# Mutating a nanobody against a Paracoccaceae phage tail protein

The target is a phage tail protein from Paracoccaceae: MKFVLVQSPTVWWPVTVRVPDDATPGKMSEQKLKVQFVIRDRDQTLDRQEEYAALETERERLAFEEDDMVSIIRGWDGVVDGNGNPVPFSEEMLRAAWKKAWFRLGVNLALQEILLGKEAQTGN

The starting nanobody, numbered sequentially along its chain: DVQLVESGGGLVQPGGSLRLSCAYSGSVSNIYAVDWYRQAPGKERELVAGISRLILYNADSTNYADSVKGRFTISRDSAKNTVYLQMNSLKPEDTAVYYCNAIYVEDGSIYDYWGQGTQVTVSS

A model of the two together, with the target as the first chain:
């Protein structure tokens, strides 16, 4: 297979979210979804790192991270509401999900896998 | 497997300082987050401080329980695979067993490892 050069490649990646199990207090359950991420090139990556490093307050850094996630997440699959109905991807729904610590953890773990060149699969 | 070893606990007078270490080892070097928890006798285990990787920004994010803000500082030395909890201005209510907890994702599975704990006693 030849290398395909594209300006802003995307990848669908599995994301695992650990959520407190409401049926078993003290236990965590895994919820799985797929998220579509834009993959930055080296210059884009360095630019975002420099911008982040220049921020002076924690409030600025948290806001920057949320906005940056909105810029690189282009879709999701496997997200449902409390009634089990699909939640279509949108910026509004992404920002709502980003308010949850367990969603942020799951997304950041997936990004670590992608950026370190690890394969997404094996074991459950 | 990942192994966690806490150290640095002991007996200290009120107002004193201790530095706890959480060294992790094994076949995995990609720890996403390390949290310190504590559990006093008869109490539930509570989060004290956490440190997580922000790989997109080549940075760490820290958080603290309100009861320890300004007194405790969490830090990470990636070259030594160790997370530190610097505890200053210790109070009798900080007396507890302190546990480190490490989170990483490998091949689509989330791993959550706990150390055995280290006793901190603040007593005059």
């Amino acid at each position: 297979m030849k290398f395909v050069l594209v300006q802003s490649p995307t990848v669908w990646w599995p994301v695992t979210v650990r959520v407190p199990d409401d049926a078993t207090p003290g236990k965590m359950s895994e919820q799985k979804l797929k998220v579509q991420f834009v993959i930055r090139d080296r210059d884009q990556t360095l630019d975002r790192q420099e911008e982040y490093a220049a921020l002076e307050t924690e409030r600025e850094r948290l806001a920057f991270e949320e906005d940056d996630m909105v810029s690189i997440i282009r879709g999701w699959d496997g997200v449902v509401d409390g009634n089990g109905n699909p939640v279509p991807f949108s910026e509004e729904m992404l920002r709502a999900a980003w308010k949850k610590a367990w969603f942020r953890l799951g997304v950041n773990l997936a990004l670590q896998e992608i950026l370190l060149g690890k394969e997404a699969q094996t074991g459950n | 497997d990942v192994q966690l070893v806490e150290s640095g606990g002991g007996l200290v007078q009120p107002g004193g300082s201790l530095r706890l270490s959480c060294a992790y080892s094994g076949s995995v070097s990609n720890i996403y987050a390390v949290d310190w928890y504590r559990q006093a006798p008869g109490k539930e285990r509570e989060l004290v401080a956490g440190i997580s990787r922000l790989i997109l920004y080549n940075a760490d994010s820290t958080n603290y329980a309100d009861s320890v803000k300004g007194r405790f500082t969490i830090s990470r030395d990636s070259a030594k695979n160790t997370v530190y909890l610097q505890m200053n201005s210790l109070k009798p209510e900080d007396t507890a067993v302190y546990y480190c907890n490490a989170i990483y994702v490998e091949d689509g599975s989330i791993y959550d490892y706990w150390g055995q704990g280290t006793q901190v006693t603040v007593s005059s």

All structures and outcomes here are computed predictions, and none has been checked by experiment.

## Val105Ser

What happens when the binder's Val105, in CDR3, becomes serine?

Result: The modelled interface improves, and this mutant becomes the working design. Valine rests against the target's Leu109 and Glu113, while serine keeps only the Leu109 contact. A small polar group may suit the neighbourhood of a glutamate better, though no new contact explains the gain.

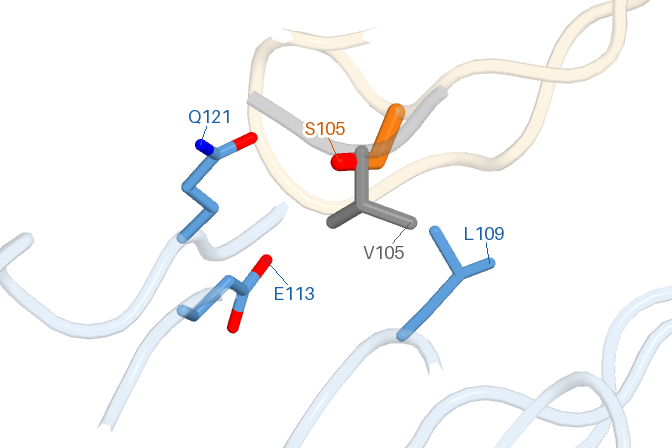
Val105Ser beside target Leu109, Glu113 and Gln121, with the old side chain gray, the new one orange and target residues blue. Here and below, any dashes link polar atoms that lie close in one sampled model; only those that persist from model to model count as bonds in the text.

## Tyr57Phe/Tyr111Lys

How does the binder fare with phenylalanine at 57 in CDR2 and lysine at 111 in CDR3?

Result: The modelled interface is essentially unchanged, so neither mutation is kept. Phe57 loses a hydrogen bond to target Asp68 and contact with Arg48, but still lies against Tyr52, Phe64, Glu65 and Asp68. Either residue at 111 only grazes target Arg18. The ring at 57 probably matters more than its hydroxyl.

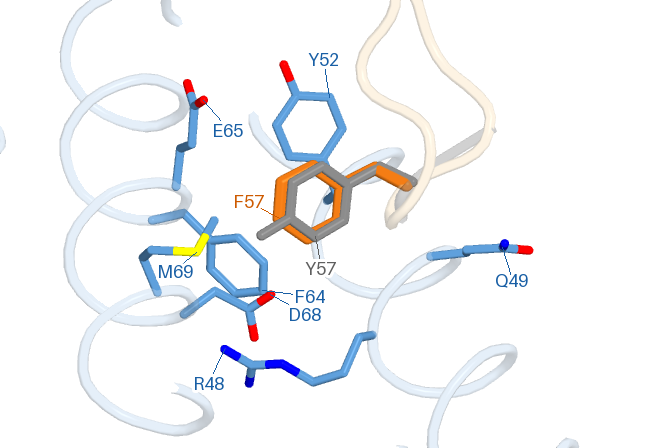
Tyr57Phe among target Arg48, Tyr52, Phe64, Glu65 and Asp68.

## Leu56Arg

What does arginine do in place of the binder's Leu56, in CDR2?

Result: It improves the modelled interface and is carried forward. Leucine touches target Leu111 and Leu115. Arginine gives up Leu115 but keeps Leu111, reaches Met69, forms a salt bridge with Glu65 and hydrogen-bonds to Asn108. Its hydrocarbon stem and charged tip appear to suit this mixed surface. Elsewhere, the backbone of binder Asn30 gains a hydrogen bond to target Gln112.

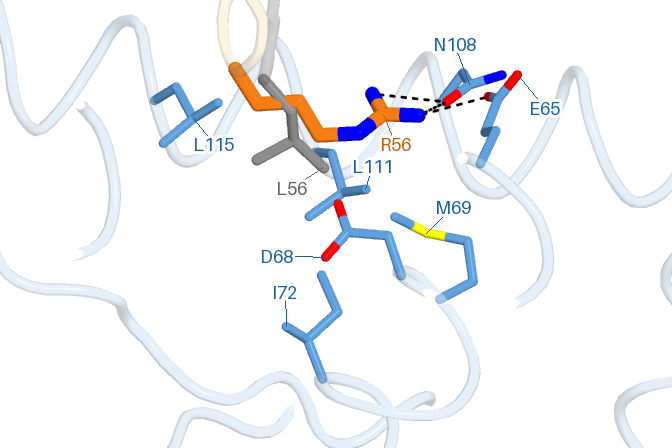
Leu56Arg with target Glu65, Met69, Asn108, Leu111 and Leu115.

## Asp112Trp

What if the binder's Asp112, in CDR3, becomes tryptophan?

Result: The modelled interface deteriorates, and aspartate stays. Tryptophan leans against target Arg18 but cannot form aspartate's salt bridge with it, which is the likely cost. Backbone hydrogen bonds to target Gln112 and Glu113 also disappear elsewhere.

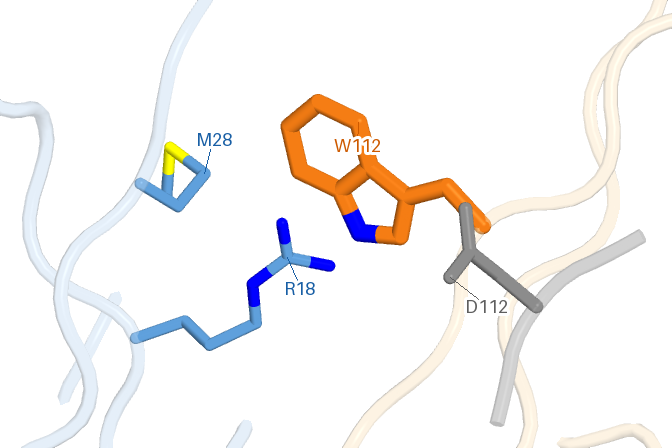
Asp112Trp near target Arg18 and Met28.

## Ile110Leu

Does exchanging the binder's Ile110, in CDR3, for its isomer make a difference?

Result: Yes, the modelled interface deteriorates, and the mutant is dropped. Both residues touch target Thr16, Arg18 and Leu109, but with leucine the backbone hydrogen bond to Arg18 is lost, as is one from binder Ile31 to target Gln112. Isoleucine branches nearer the backbone and may hold the loop in a more suitable shape.

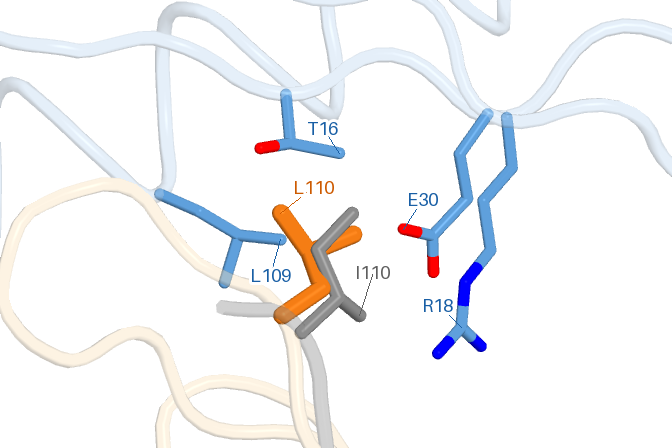
Ile110Leu with target Thr16, Arg18, Glu30 and Leu109.

## Ile31Ala/Tyr32Phe

What follows from trimming two neighbouring side chains in the binder's CDR1?

Result: The pair makes the modelled interface deteriorate and is not kept. Ala31 lacks isoleucine's backbone hydrogen bond to target Gln112. Phe32 still covers target Leu105, Asn108, Leu109 and Gln112, but loses the hydrogen bond to Asn108. This mutant alone cannot show which change is responsible.

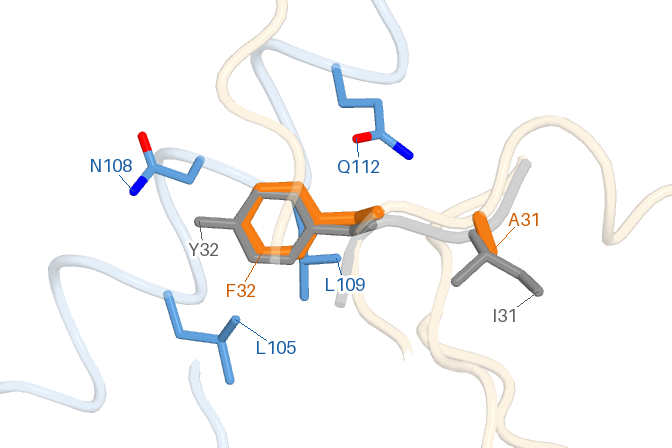
Ile31Ala/Tyr32Phe facing target Leu105, Asn108, Leu109 and Gln112.

## Asn58Arg

What comes of replacing the binder's Asn58, in CDR2, with arginine?

Result: The modelled interface holds level, and the working design keeps asparagine. Either side chain meets target Gln49, and the added charge finds no acidic partner.

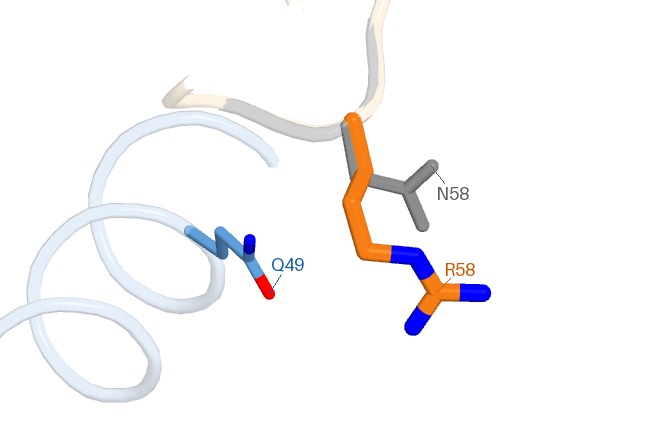
Asn58Arg beside target Gln49.

## Tyr57Trp

How does a larger ring fare at the binder's position 57?

Result: The modelled interface deteriorates, so tyrosine remains. Tryptophan adds contact with target Arg48 and Glu65 but loses the hydrogen bond to Asp68. Next door, binder Arg56 loses its Glu65 salt bridge and its Met69 contact. Since phenylalanine also lacks the Asp68 bond at no evident cost, disruption by the bulkier ring is the likelier cause.

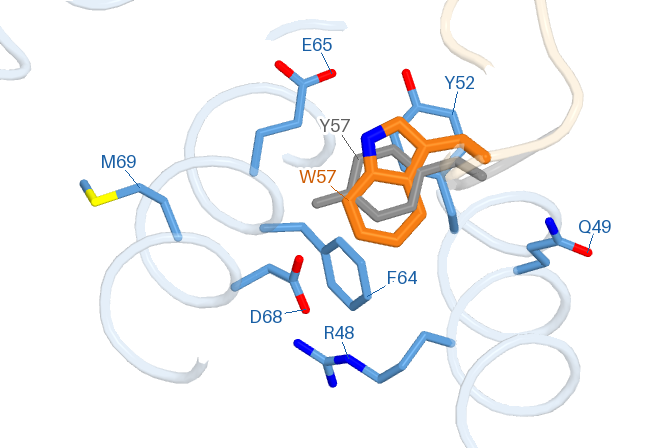
Tyr57Trp among target Arg48, Tyr52, Phe64, Glu65 and Asp68.

## Ser29Tyr

What happens when the binder's Ser29, in CDR1, grows into tyrosine?

Result: There is no clear change in the modelled interface, and serine stays. Serine only brushes target Leu116, and tyrosine merely extends that faint contact to Ala120 and Asn124. The position seems too peripheral for the ring to contribute.

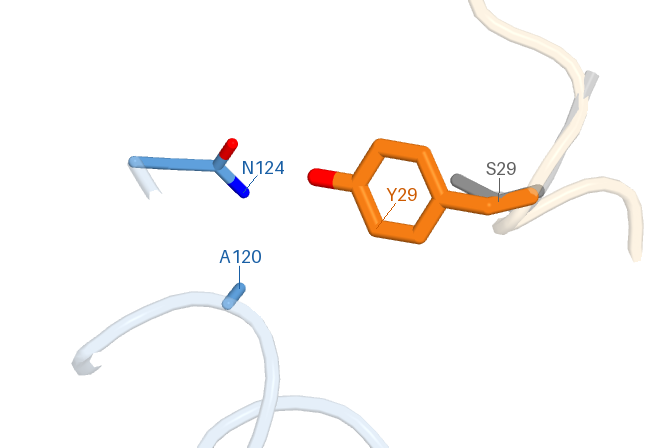
Ser29Tyr near target Ala120 and Asn124.

## Tyr104Leu/Gly108His

What is the effect of leucine at 104 and histidine at 108 in the binder's CDR3?

Result: The modelled interface improves, and both mutations join the working design. Histidine keeps glycine's backbone hydrogen bond to target Thr16, settles against Trp13 and Pro14, and bonds to Glu113 through both backbone and side chain. Binder Asp107 loses its backbone bond to Glu113, but also its closeness to that like charge. Position 104 only skims target Leu109 before and after. The contacts suggest His108 as the contributor, but neither mutation is tested alone.

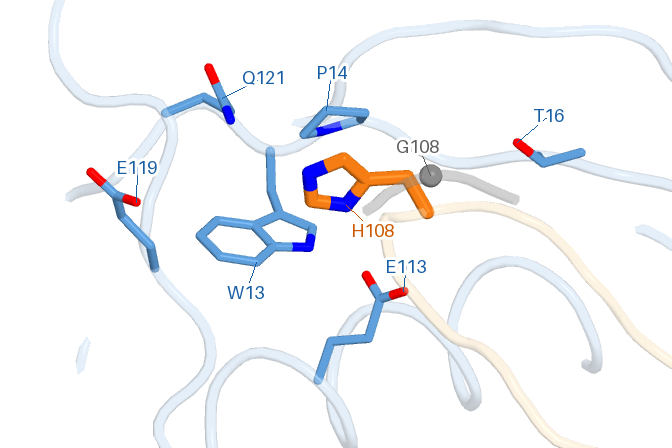
Gly108His with target Trp13, Pro14, Thr16 and Glu113.

## Tyr32Ser/Tyr57Ile

What if the binder's tyrosines at 32 and 57 both give way to non-aromatic residues?

Result: The modelled interface deteriorates sharply, and both tyrosines are retained. Ser32 touches only target Leu109, letting go of Leu105, Asn108 and Gln112. Ile57 keeps target Tyr52 and Phe64 but loses Glu65 and Asp68. Broad rings probably cover these helices better, although the cost cannot be divided between the mutations.

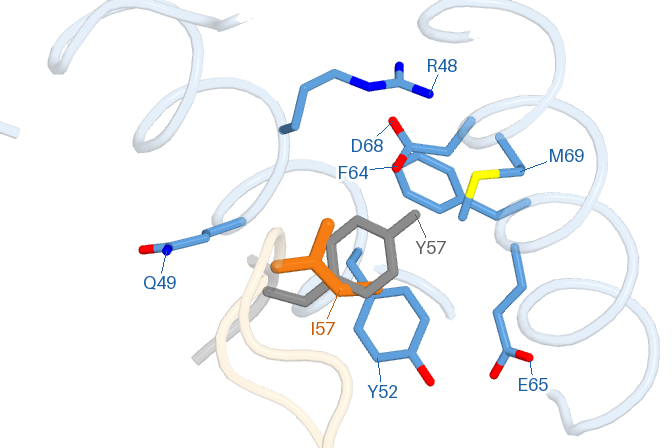
Tyr57Ile among target Tyr52, Phe64, Glu65 and Asp68.

## Tyr57Trp with Leu104 and His108 present

How does tryptophan at binder position 57 fare now that CDR3 has changed?

Result: The modelled interface deteriorates severely, and the mutant is set aside. Tryptophan again reaches target Arg48 and forfeits the Asp68 hydrogen bond. Binder Arg56 switches its salt bridge from target Glu65 to Asp68 and loses its Met69 contact and Asn108 hydrogen bond. In both backgrounds, the larger ring appears to unsettle its neighbour.

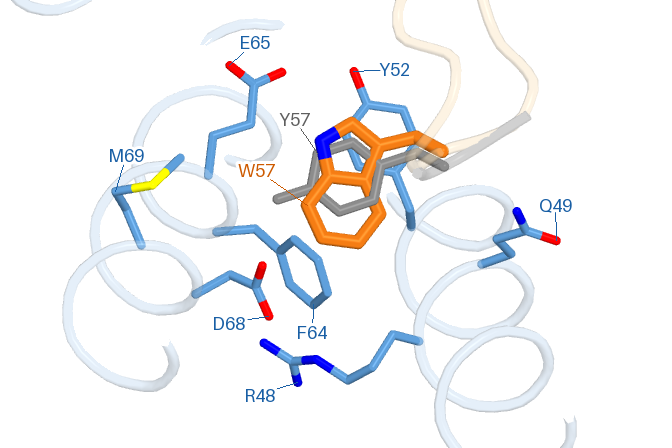
Tyr57Trp with target Arg48, Tyr52, Glu65, Asp68 and Met69.

## Tyr32Phe

What does removing the hydroxyl of binder Tyr32 do on its own?

Result: The modelled interface stays about the same, and the working design is unchanged. The hydrogen bond to target Asn108 goes, while the ring remains against Leu105, Asn108, Leu109 and Gln112. The ring thus seems to supply most of this residue's value.

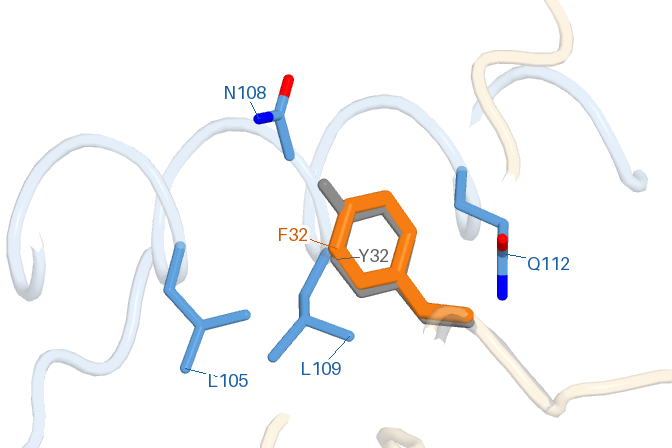
Tyr32Phe facing target Leu105, Asn108, Leu109 and Gln112.

## Ile31Ala

And what does shortening binder Ile31 do on its own?

Result: A large deterioration of the modelled interface follows, so isoleucine stays. Ile31 makes only glancing contact with target Gln112, and alanine has no lasting contact at all. So small a difference does not explain the outcome; isoleucine may instead support the shape of CDR1. Together, the single mutants point to Ile31Ala as the costly half of Ile31Ala/Tyr32Phe, though they are tested on a later working design.

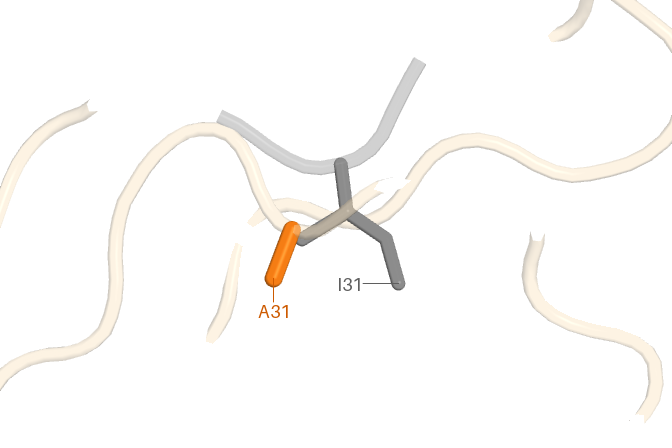
Ile31Ala, with no target residue near enough to be drawn.

## Leu54Asp/Ile55Glu

What happens when two hydrophobic residues in the binder's CDR2 become acidic?

Result: The modelled interface deteriorates greatly, and neither mutation is kept. Leu54 lightly touches target Tyr52, Glu65 and Asn108, whereas Asp54 sets a negative charge beside Glu65, and binder Arg56 loses its salt bridge there. Glu55 loses target Gln112 and lies against the nonpolar Leu115 and Leu116. Charge repulsion and a charge on a greasy patch are both plausible causes, and this mutant does not separate them.

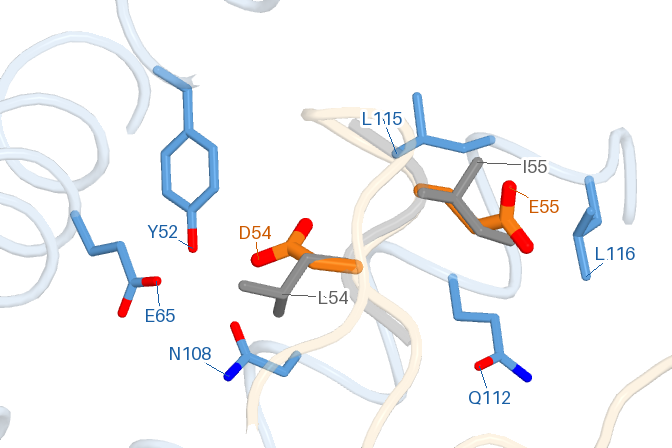
Leu54Asp/Ile55Glu with target Tyr52, Glu65, Gln112, Leu115 and Leu116.

## Leu56Arg/Tyr104Leu/Val105Ser/Gly108His

The best design carries these four mutations. Its modelled interface is greatly improved over the start and is predicted with confidence.

Its sequence: DVQLVESGGGLVQPGGSLRLSCAYSGSVSNIYAVDWYRQAPGKERELVAGISRLIRYNADSTNYADSVKGRFTISRDSAKNTVYLQMNSLKPEDTAVYYCNAILSEDHSIYDYWGQGTQVTVSS

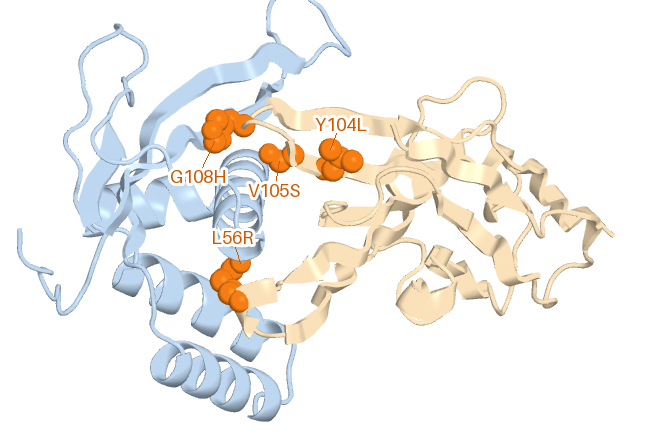
The final complex, with the target pale blue, the binder pale orange and the side chains that differ from the start as orange spheres.

## What this target wants from a binder

Against the target's helices, the predictions favor aromatic rings of tyrosine or phenylalanine size at binder positions 32 and 57. They favor arginine at 56, where it can pair with target Glu65 while lying along Met69 and Leu111. Binder Ile55 covers target Leu115 and Leu116, and binder Ile31 is worth preserving despite its scant contact.

In CDR3, they favor a small polar serine at 105, isoleucine at 110, and aspartate at 112 to pair with target Arg18. Histidine at 108, introduced together with leucine at 104, extends the interface to target Trp13 and Pro14 and hydrogen-bonds to Glu113.

The predictions disfavor tryptophan at binder position 57 or 112, leucine at 110, alanine at 31, the joint loss of the rings at 32 and 57, and an acidic pair at 54 and 55. The larger side chains tried at 29 and 58 bring no predicted benefit.